The target was a bacterial DUF2442 domain-containing protein. Its binding site combined an exposed strand edge bearing acidic side chains with a neighbouring hydrophobic patch flanked by basic residues.

Target sequence: MESVIQVLPKDNYKLELWFDTGEHRLFDMSPYLNKGVFIKLKDRALFDQAYVGLGTVCWPGELDVAPETLYDRSTALG

Starting design, a 78-residue minibinder: NRAVDALKRLGYHPVWRIGATEEPSIVTIVPRRGRTRQVDIFLRPGERYPYVIIFEGRPYLLDTVDAVAAKARELLER

The predicted pose of the binder on its target:
């Protein structure tokens, strides 16, 4: 399982991710922003508070994304 | 969310997670005997059993928040 070690929130609800494999990847959070409590992340102030917790990306309010999902659904950046 | 509050009152730390199904579920992960144990709780509004716990690949269908909390505790403490 690839673990996230750093996250940077970007425009258009994208996340830049660095994994413990040395990989730099881009993840699009927008497909999930109409799903239940994840609607809250449309608020840029909250979205921008993304942080790394337990090898994955978390937000205040007990929201996260499974690390496998972040890796499997992201695209490589260089 | 009433299931999240019930689990918190029992001393757990549930989170909302987007995982492989891409549908949010309430996930509770606890340490147990040098490993972790996990339940995933899916909501099915309007169904006869509006709560589904997935534990070790097995579904448990439940109709109340109290039943969800009790079953989650039972499974996590096996």
């Amino acid at each position: 399982m690839e673990s996230v070690i750093q996250v940077l929130p970007k425009d258009n609800y994208k996340l830049e991710l660095w994994f413990d494999t040395g990989e730099h990847r881009l993840f699009d959070m927008s497909p999930y922003l109409n799903k239940g409590v994840f609607i809250k992340l449309k608020d840029r102030a909250l979205f921008d508070q993304a942080y790394v917790g337990l090898g994955t990306v978390c937000w205040p309010g007990e929201l996260d994304v499974a690390p496998e999902t972040l890796y499997d659904r992201s695209t490589a950046l260089g | 969310n009433r299931a999240v509050d019930a689990l918190k009152r029992l001393g757990y730390h549930p989170v909302w997670r987007i995982g492989a199904t891409e549908e949010p579920s309430i996930v509770t992960i606890v340490p147990r005997r040098g490993r972790t144990r996990q339940v995933d709780i899916f909501l099915r509004p309007g169904e006869r059993y509006p709560y589904v716990i997935i534990f070790e690949g097995r579904p448990y269908l439940l109709d109340t928040v109290d039943a969800v909390a009790a079953k989650a505790r039972e499974l996590l403490e096996r």

All structures and outcomes reported here were computed with a structural model and, though plausible, have not been checked by experiment.

In the starting design, the binder's first strand paired with the target, the backbone of Trp16 and Ile18 hydrogen bonding to target Glu62, Asp64 and Ala66. The following binder loop lay against target Tyr32, Lys35, Phe38, Thr69 and Arg73. Each round mutated the baseline, meaning the best design so far, and was compared with it.

In round 1, Arg17→His gave a poorer predicted binder. Arg17, in the binder's first strand, had rested against target Asp64 and Ala66 and formed a salt bridge with Asp64. The variant could not be placed on the target with confidence. Histidine is shorter and mostly uncharged, so loss of the salt bridge was a plausible cause.

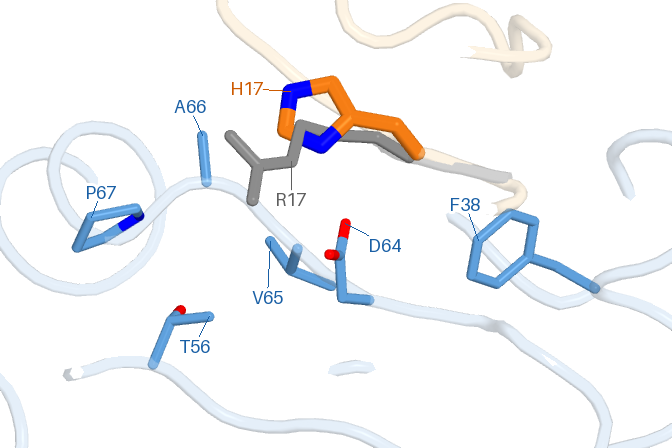
Binder Arg17→His near target Asp64 and Ala66, with the old side chain in gray, the new one in orange and target residues in blue. Dashes in these pictures mark polar contacts in a single prediction; the description keeps to bonds found in a majority of the models.

Round 2, Val52→Ala, was expected to produce a much weaker binder. Val52, in the binder's fourth strand, had made no lasting contact with the target, yet the variant had no reliable binding mode. The contacts did not explain this, although the smaller side chain may have loosened the binder's own fold.

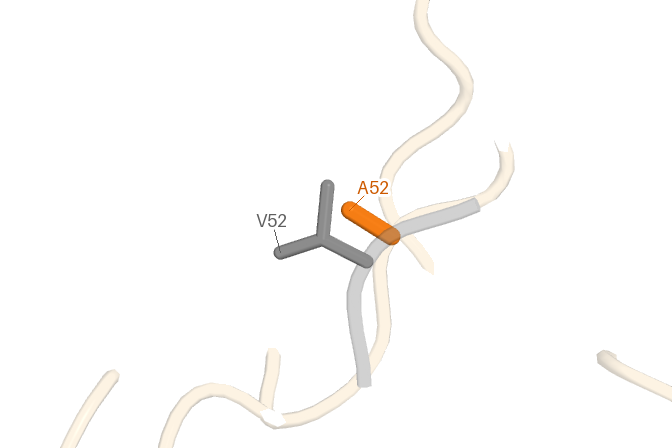
Binder Val52→Ala, with no target residue near enough to be shown.

Lys8→Gln + Ile18→Leu made a poorer predicted binder in round 3. Neutral glutamine in the binder's first helix gave up the salt bridge from Lys8 to target Glu62. Leu18 kept isoleucine's backbone hydrogen bonds and its contacts with target Tyr32, Phe38 and Val65. Nearby, binder Trp16 lost contact with target Phe38, while binder Ala20 gained a backbone hydrogen bond to target Thr69. Either the missing charge pair or the altered hydrophobic fit could have been responsible.

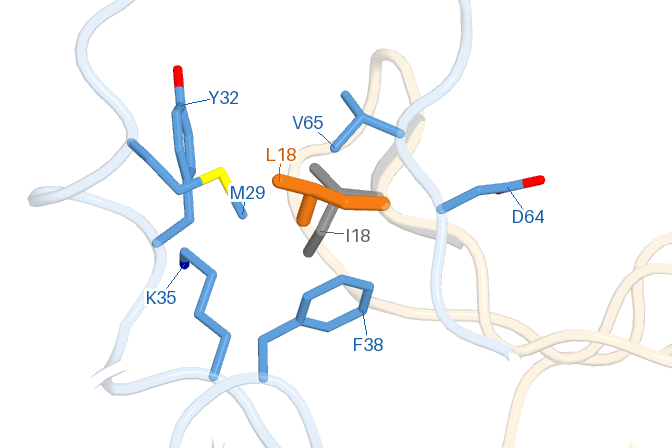
Binder Ile18→Leu among target Tyr32, Phe38 and Val65.

In round 4, Arg17→Phe + Ala20→Gln yielded a far poorer predicted binder, with no dependable placement on the target. Phenylalanine could not supply arginine's charge opposite target Asp64. Glutamine added bulk in the binder loop, where Ala20 had only grazed target Thr69 and Arg73. The two effects could not be separated.

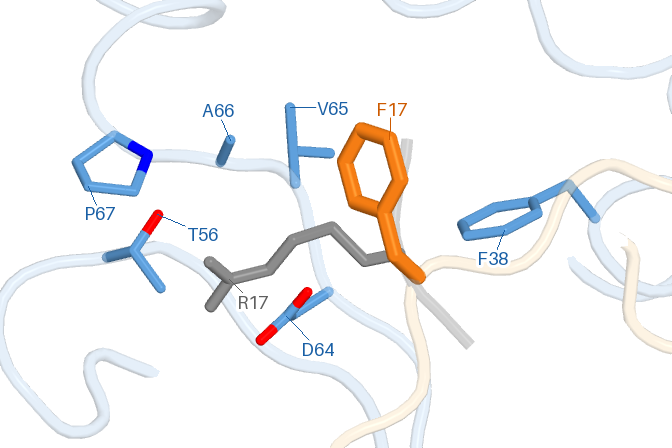
Binder Arg17→Phe near target Asp64 and Ala66, with the variant superimposed on the earlier design's pose.

The round 5 variant, Lys8→Arg + Arg17→Trp, was expected to be a much weaker binder. Both original residues had formed salt bridges, to target Glu62 and Asp64 respectively. Position 8 kept its charge, whereas position 17 became a bulky neutral ring. That made tryptophan the likelier cause on chemical grounds, but the modelled complex was too uncertain to confirm it.

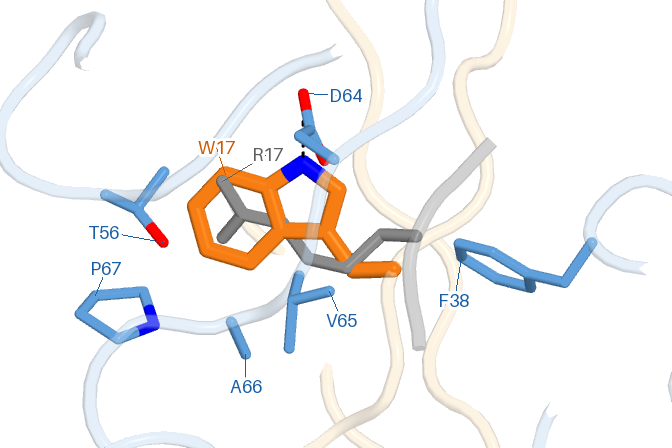
Binder Arg17→Trp beside target Asp64, Val65 and Ala66.

Pro24→Val, in round 6, resulted in a far poorer predicted binder. Pro24 had sat in the binder loop against target Lys35 and Phe38, and no convincing complex emerged without it. Valine is also hydrophobic, which suggested that the shape of the proline ring, or its restraint of the backbone, was what mattered.

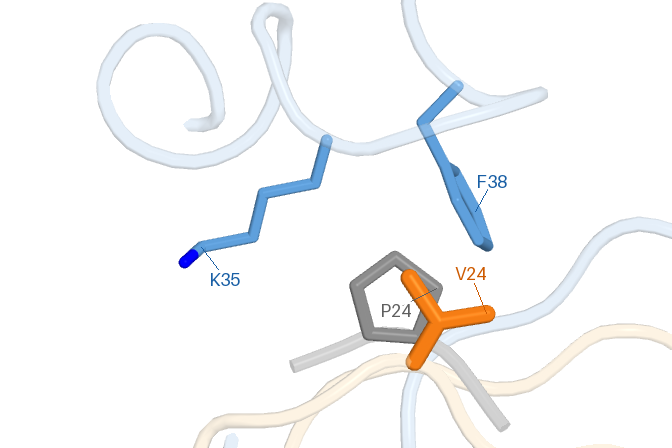
Binder Pro24→Val next to target Lys35 and Phe38.

Round 7 introduced Arg17→Ala, and the design was expected to be a much weaker binder. Its position on the target was unresolved. Alanine has neither the charge to pair with target Asp64 nor the length to lie across it and Ala66. Because so small a residue was unlikely to clash, the result implied that arginine itself contributed to the interface.

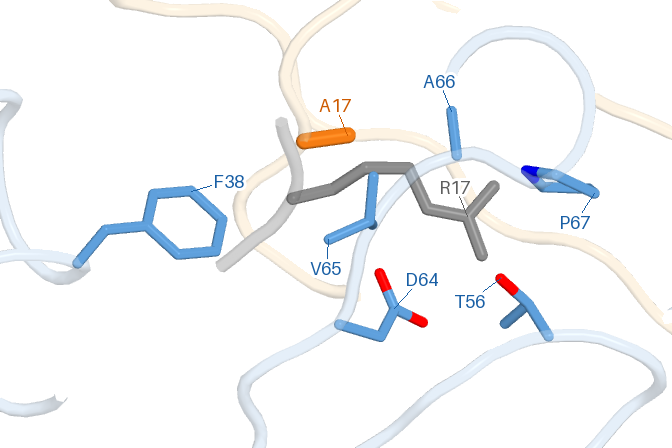
Binder Arg17→Ala opposite target Asp64 and Ala66.

In round 8, Val15→His + Arg17→Trp produced a poorer predicted binder. Val15, in the binder's first strand, had leaned on target Glu62. It gave way to a more polar ring, while tryptophan again removed the charged partner of target Asp64. No trustworthy pose was obtained, so the contacts could not show why the setback was milder than in round 5.

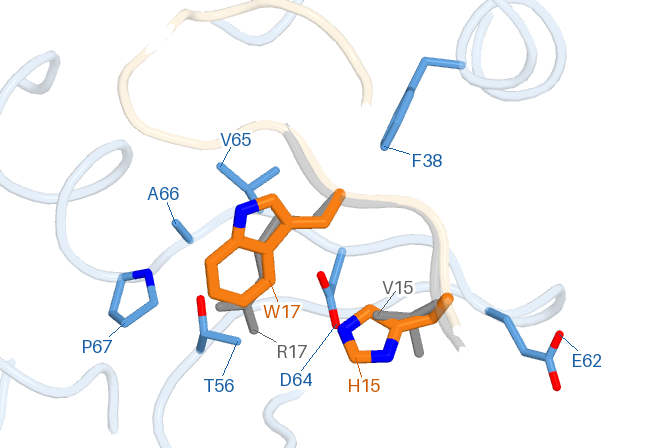
Binder Val15→His + Arg17→Trp along target Glu62, Asp64 and Ala66.

Arg17→Lys + Ala20→Ser gave a much poorer predicted binder in round 9, again without a well-defined complex. Lysine preserved the positive charge facing target Asp64, but lacks the reach of arginine and its flat guanidinium group, which suits a carboxylate. Charge alone may therefore have been insufficient, although the serine introduced near target Thr69 and Arg73 could also have been at fault.

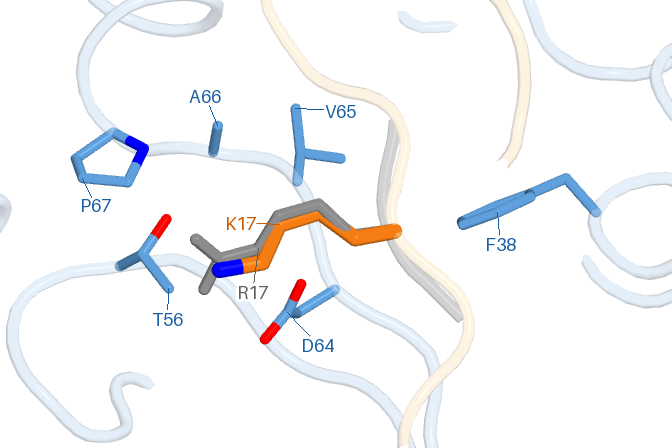
Binder Arg17→Lys facing target Asp64 and Ala66.

In round 10, Val30→Ala gave a better predicted binder and became the baseline. Neither side chain, in the binder's second strand, engaged the target steadily, but contacts changed elsewhere. Binder Ala20 gained backbone hydrogen bonds to target Thr69 and Arg73, and binder Glu22 settled against target Lys35. Binder Ile18 lost its contact with target Val65, and binder Gly19 its hydrogen bond to Thr69. The benefit was presumably indirect, perhaps through repacking that adjusted the loop.

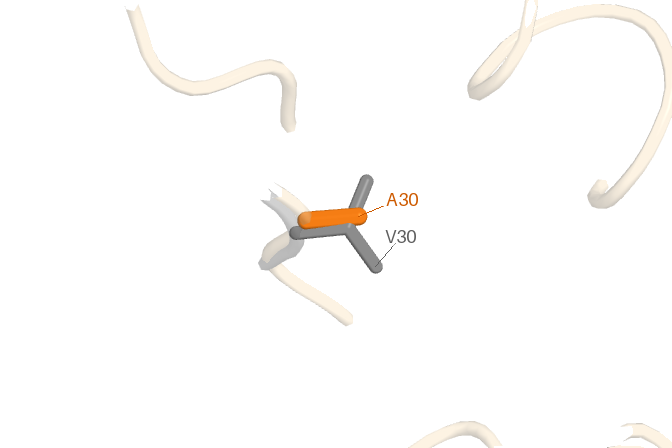
Binder Val30→Ala, with no target residue within drawing range.

With Ala20→Pro + Glu22→Lys, the round 11 design was expected to be a far weaker binder, and it found no reliable position. In the baseline, Ala20 made backbone hydrogen bonds to target Thr69 and Arg73, while Glu22 touched target Tyr32 and formed a salt bridge with Lys35. Proline restricts the backbone and lacks an amide hydrogen, and lysine brought positive charge toward a basic part of the target. Either could have disrupted the loop.

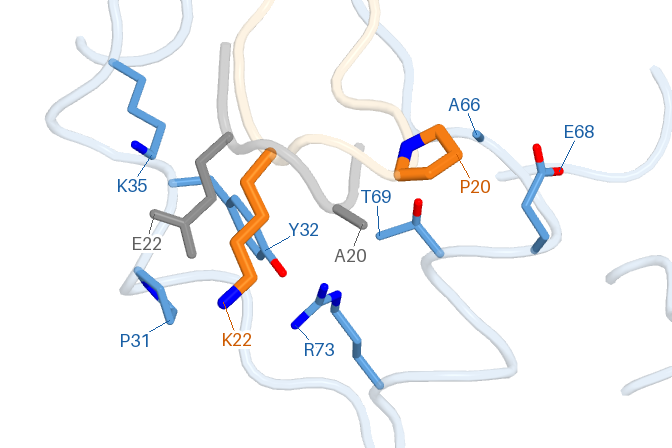
Binder Ala20→Pro + Glu22→Lys near target Tyr32, Lys35, Thr69 and Arg73.

Round 12, Arg17→Met, led to a much poorer predicted binder whose placement remained uncertain. Methionine is long and flexible enough to mimic some of arginine's packing against target Asp64 and Ala66, but cannot form the salt bridge. Together with the histidine and alanine results, this pointed to a need for arginine's charged tip.

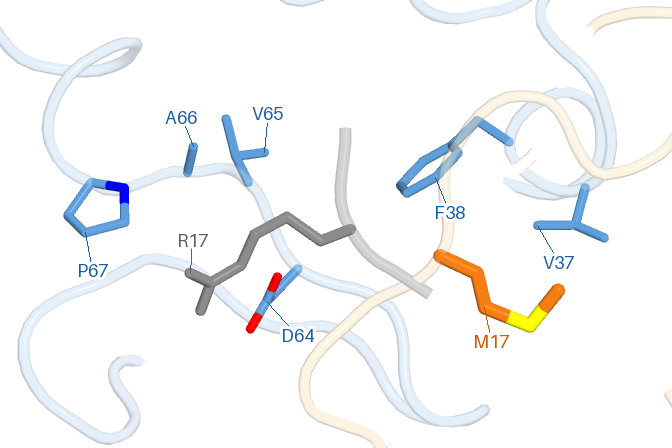
Binder Arg17→Met near target Asp64 and Ala66, with the variant overlaid on the earlier design's pose.

Pro31→Glu + Arg44→Lys, in round 13, was expected to make a stronger binder, and both mutations were carried forward. Neither position 31, in the binder's second strand, nor position 44, in a loop, had a persistent target contact before or after. Binder Gly19 regained its hydrogen bond to target Thr69. Binder Ile18 and Glu22 left target Lys35, and Glu22 instead hydrogen bonded to target Tyr32 and paired with Arg73. Removing a proline may have regularised the strand, but neither mutation was tested alone.

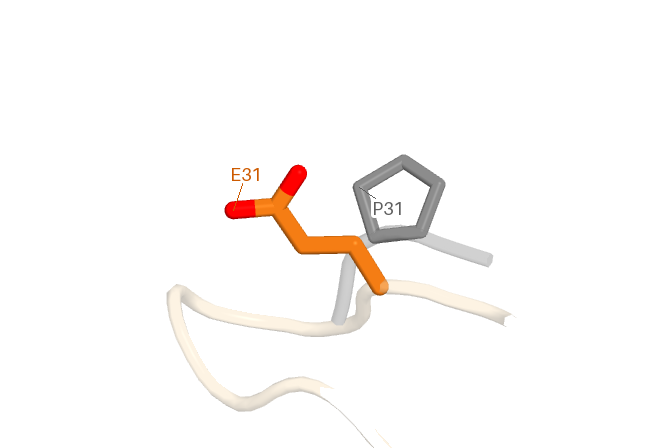
Binder Pro31→Glu, with no target residue close enough to appear.

In round 14, Glu22→Asp + Glu56→Arg gave a far poorer predicted binder. Asp22 retained the contact with target Tyr32 and the salt bridge with Arg73, and added a backbone hydrogen bond to Lys35. However, it lost the hydrogen bond to Tyr32 and the packing against Arg73, consistent with its shorter reach. Binder loop position 56 made no stable target contact in either form, but its charge reversal might also have contributed.

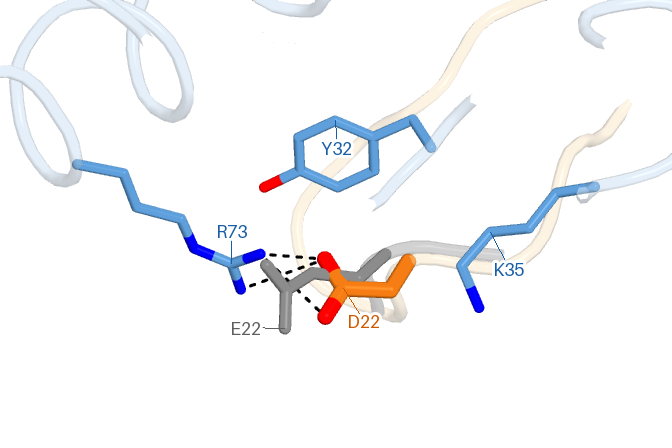
Binder Glu22→Asp among target Tyr32, Lys35 and Arg73.

Ser25→Ala produced a better predicted binder in round 15 and joined the baseline. This residue, in the binder's second strand just after Pro24, had no sustained contact with the target as serine or alanine. The contacts offered no explanation, though a nonpolar methyl group may have suited the local fold better than a hydroxyl.

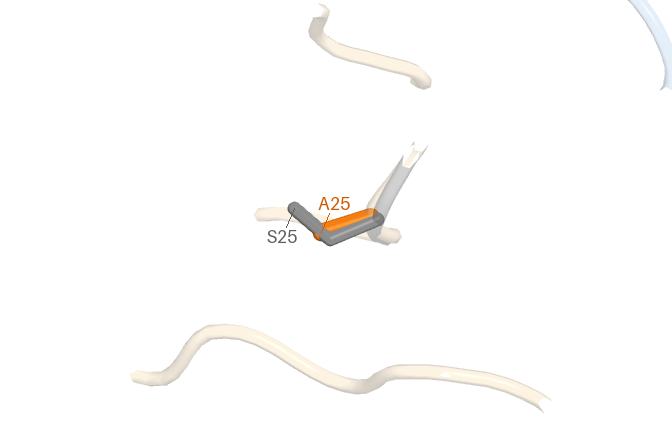
Binder Ser25→Ala, with no target residue near enough to be drawn.

Round 16, Leu43→Glu + Arg58→Glu, gave a comparable predicted binder, and the baseline was retained. These positions, in the binder's third and fifth strands, lay outside the interface before and after. Binder Trp16 lost its contact with target Leu63, but neither that nor the added negative charge had an evident net effect.

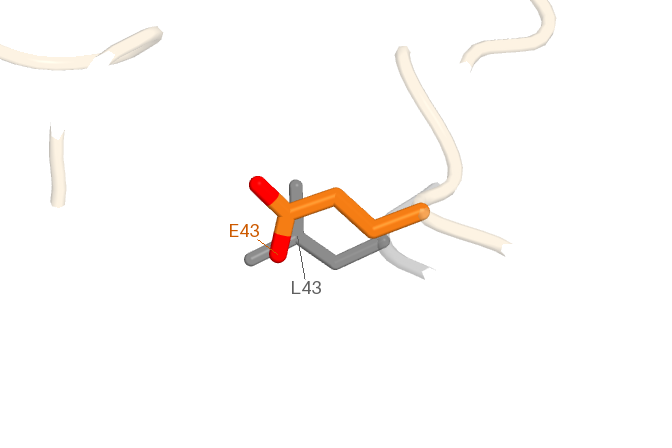
Binder Leu43→Glu, with no target residue in the immediate vicinity.

In round 17, Ile18→Ala was expected to yield a much weaker binder. Ile18 had nestled against target Tyr32, Phe38 and Val65 while its backbone paired with Asp64 and Ala66. Alanine only brushed Asp64, the binder shifted, and binder Glu22 lost its contacts with Tyr32 and its packing against Arg73. A large hydrophobic side chain here thus appeared to anchor both the strand and the adjoining loop.

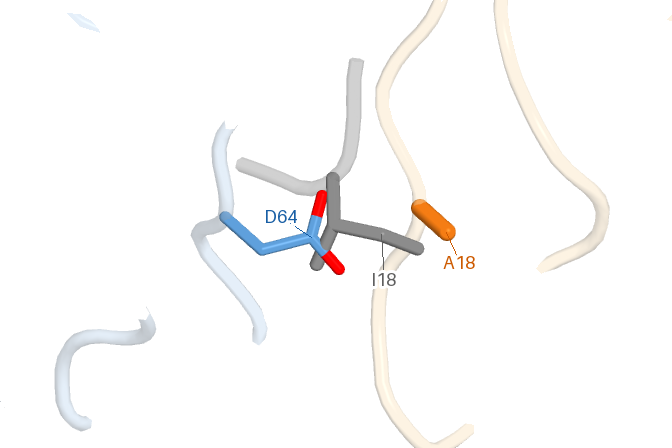
Binder Ile18→Ala near target Asp64, with the old binder superimposed on the new pose.

The best design overall came from round 15 and carried Ser25→Ala + Val30→Ala + Pro31→Glu + Arg44→Lys. It was a far better predicted binder than the starting design, and its interface was modelled with confidence.

Final sequence: NRAVDALKRLGYHPVWRIGATEEPAIVTIAERRGRTRQVDIFLKPGERYPYVIIFEGRPYLLDTVDAVAAKARELLER

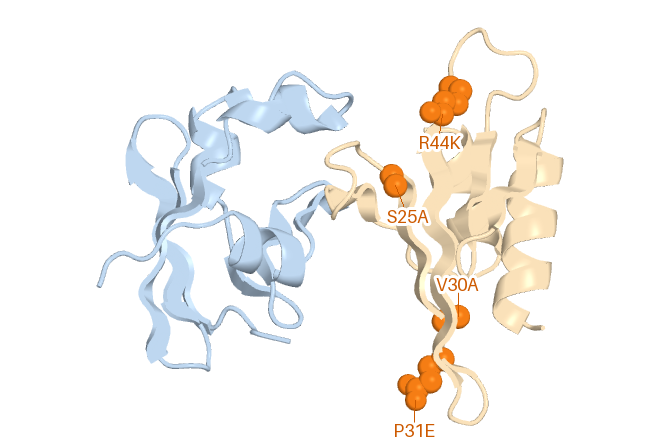
The whole final complex, with the target in pale blue, the binder in pale orange and side chains that differ from the start as orange spheres.

Overall, the predictions favored a binder that paired a strand with target Glu62 to Ala66. On that strand, large hydrophobic residues, Trp16 and Ile18, covered the patch around target Phe38, while Arg17 met target Asp64. Binder Lys8 and Val15 engaged target Glu62, though neither was mutated alone. In the binder loop, the favored arrangement had small residues at 19 and 20 making backbone hydrogen bonds to target Thr69, Glu22 reaching target Tyr32 and Arg73, Glu23 pairing with target Lys35, and Pro24 resting on target Phe38.

The predictions argued against replacing binder Arg17 or Pro24, against trimming Ile18 or Val52 to alanine and, less certainly, against shortening Glu22 or reversing its charge. Every predicted gain came from keeping the contact residues and changing positions outside the interface, chiefly in the binder's second strand.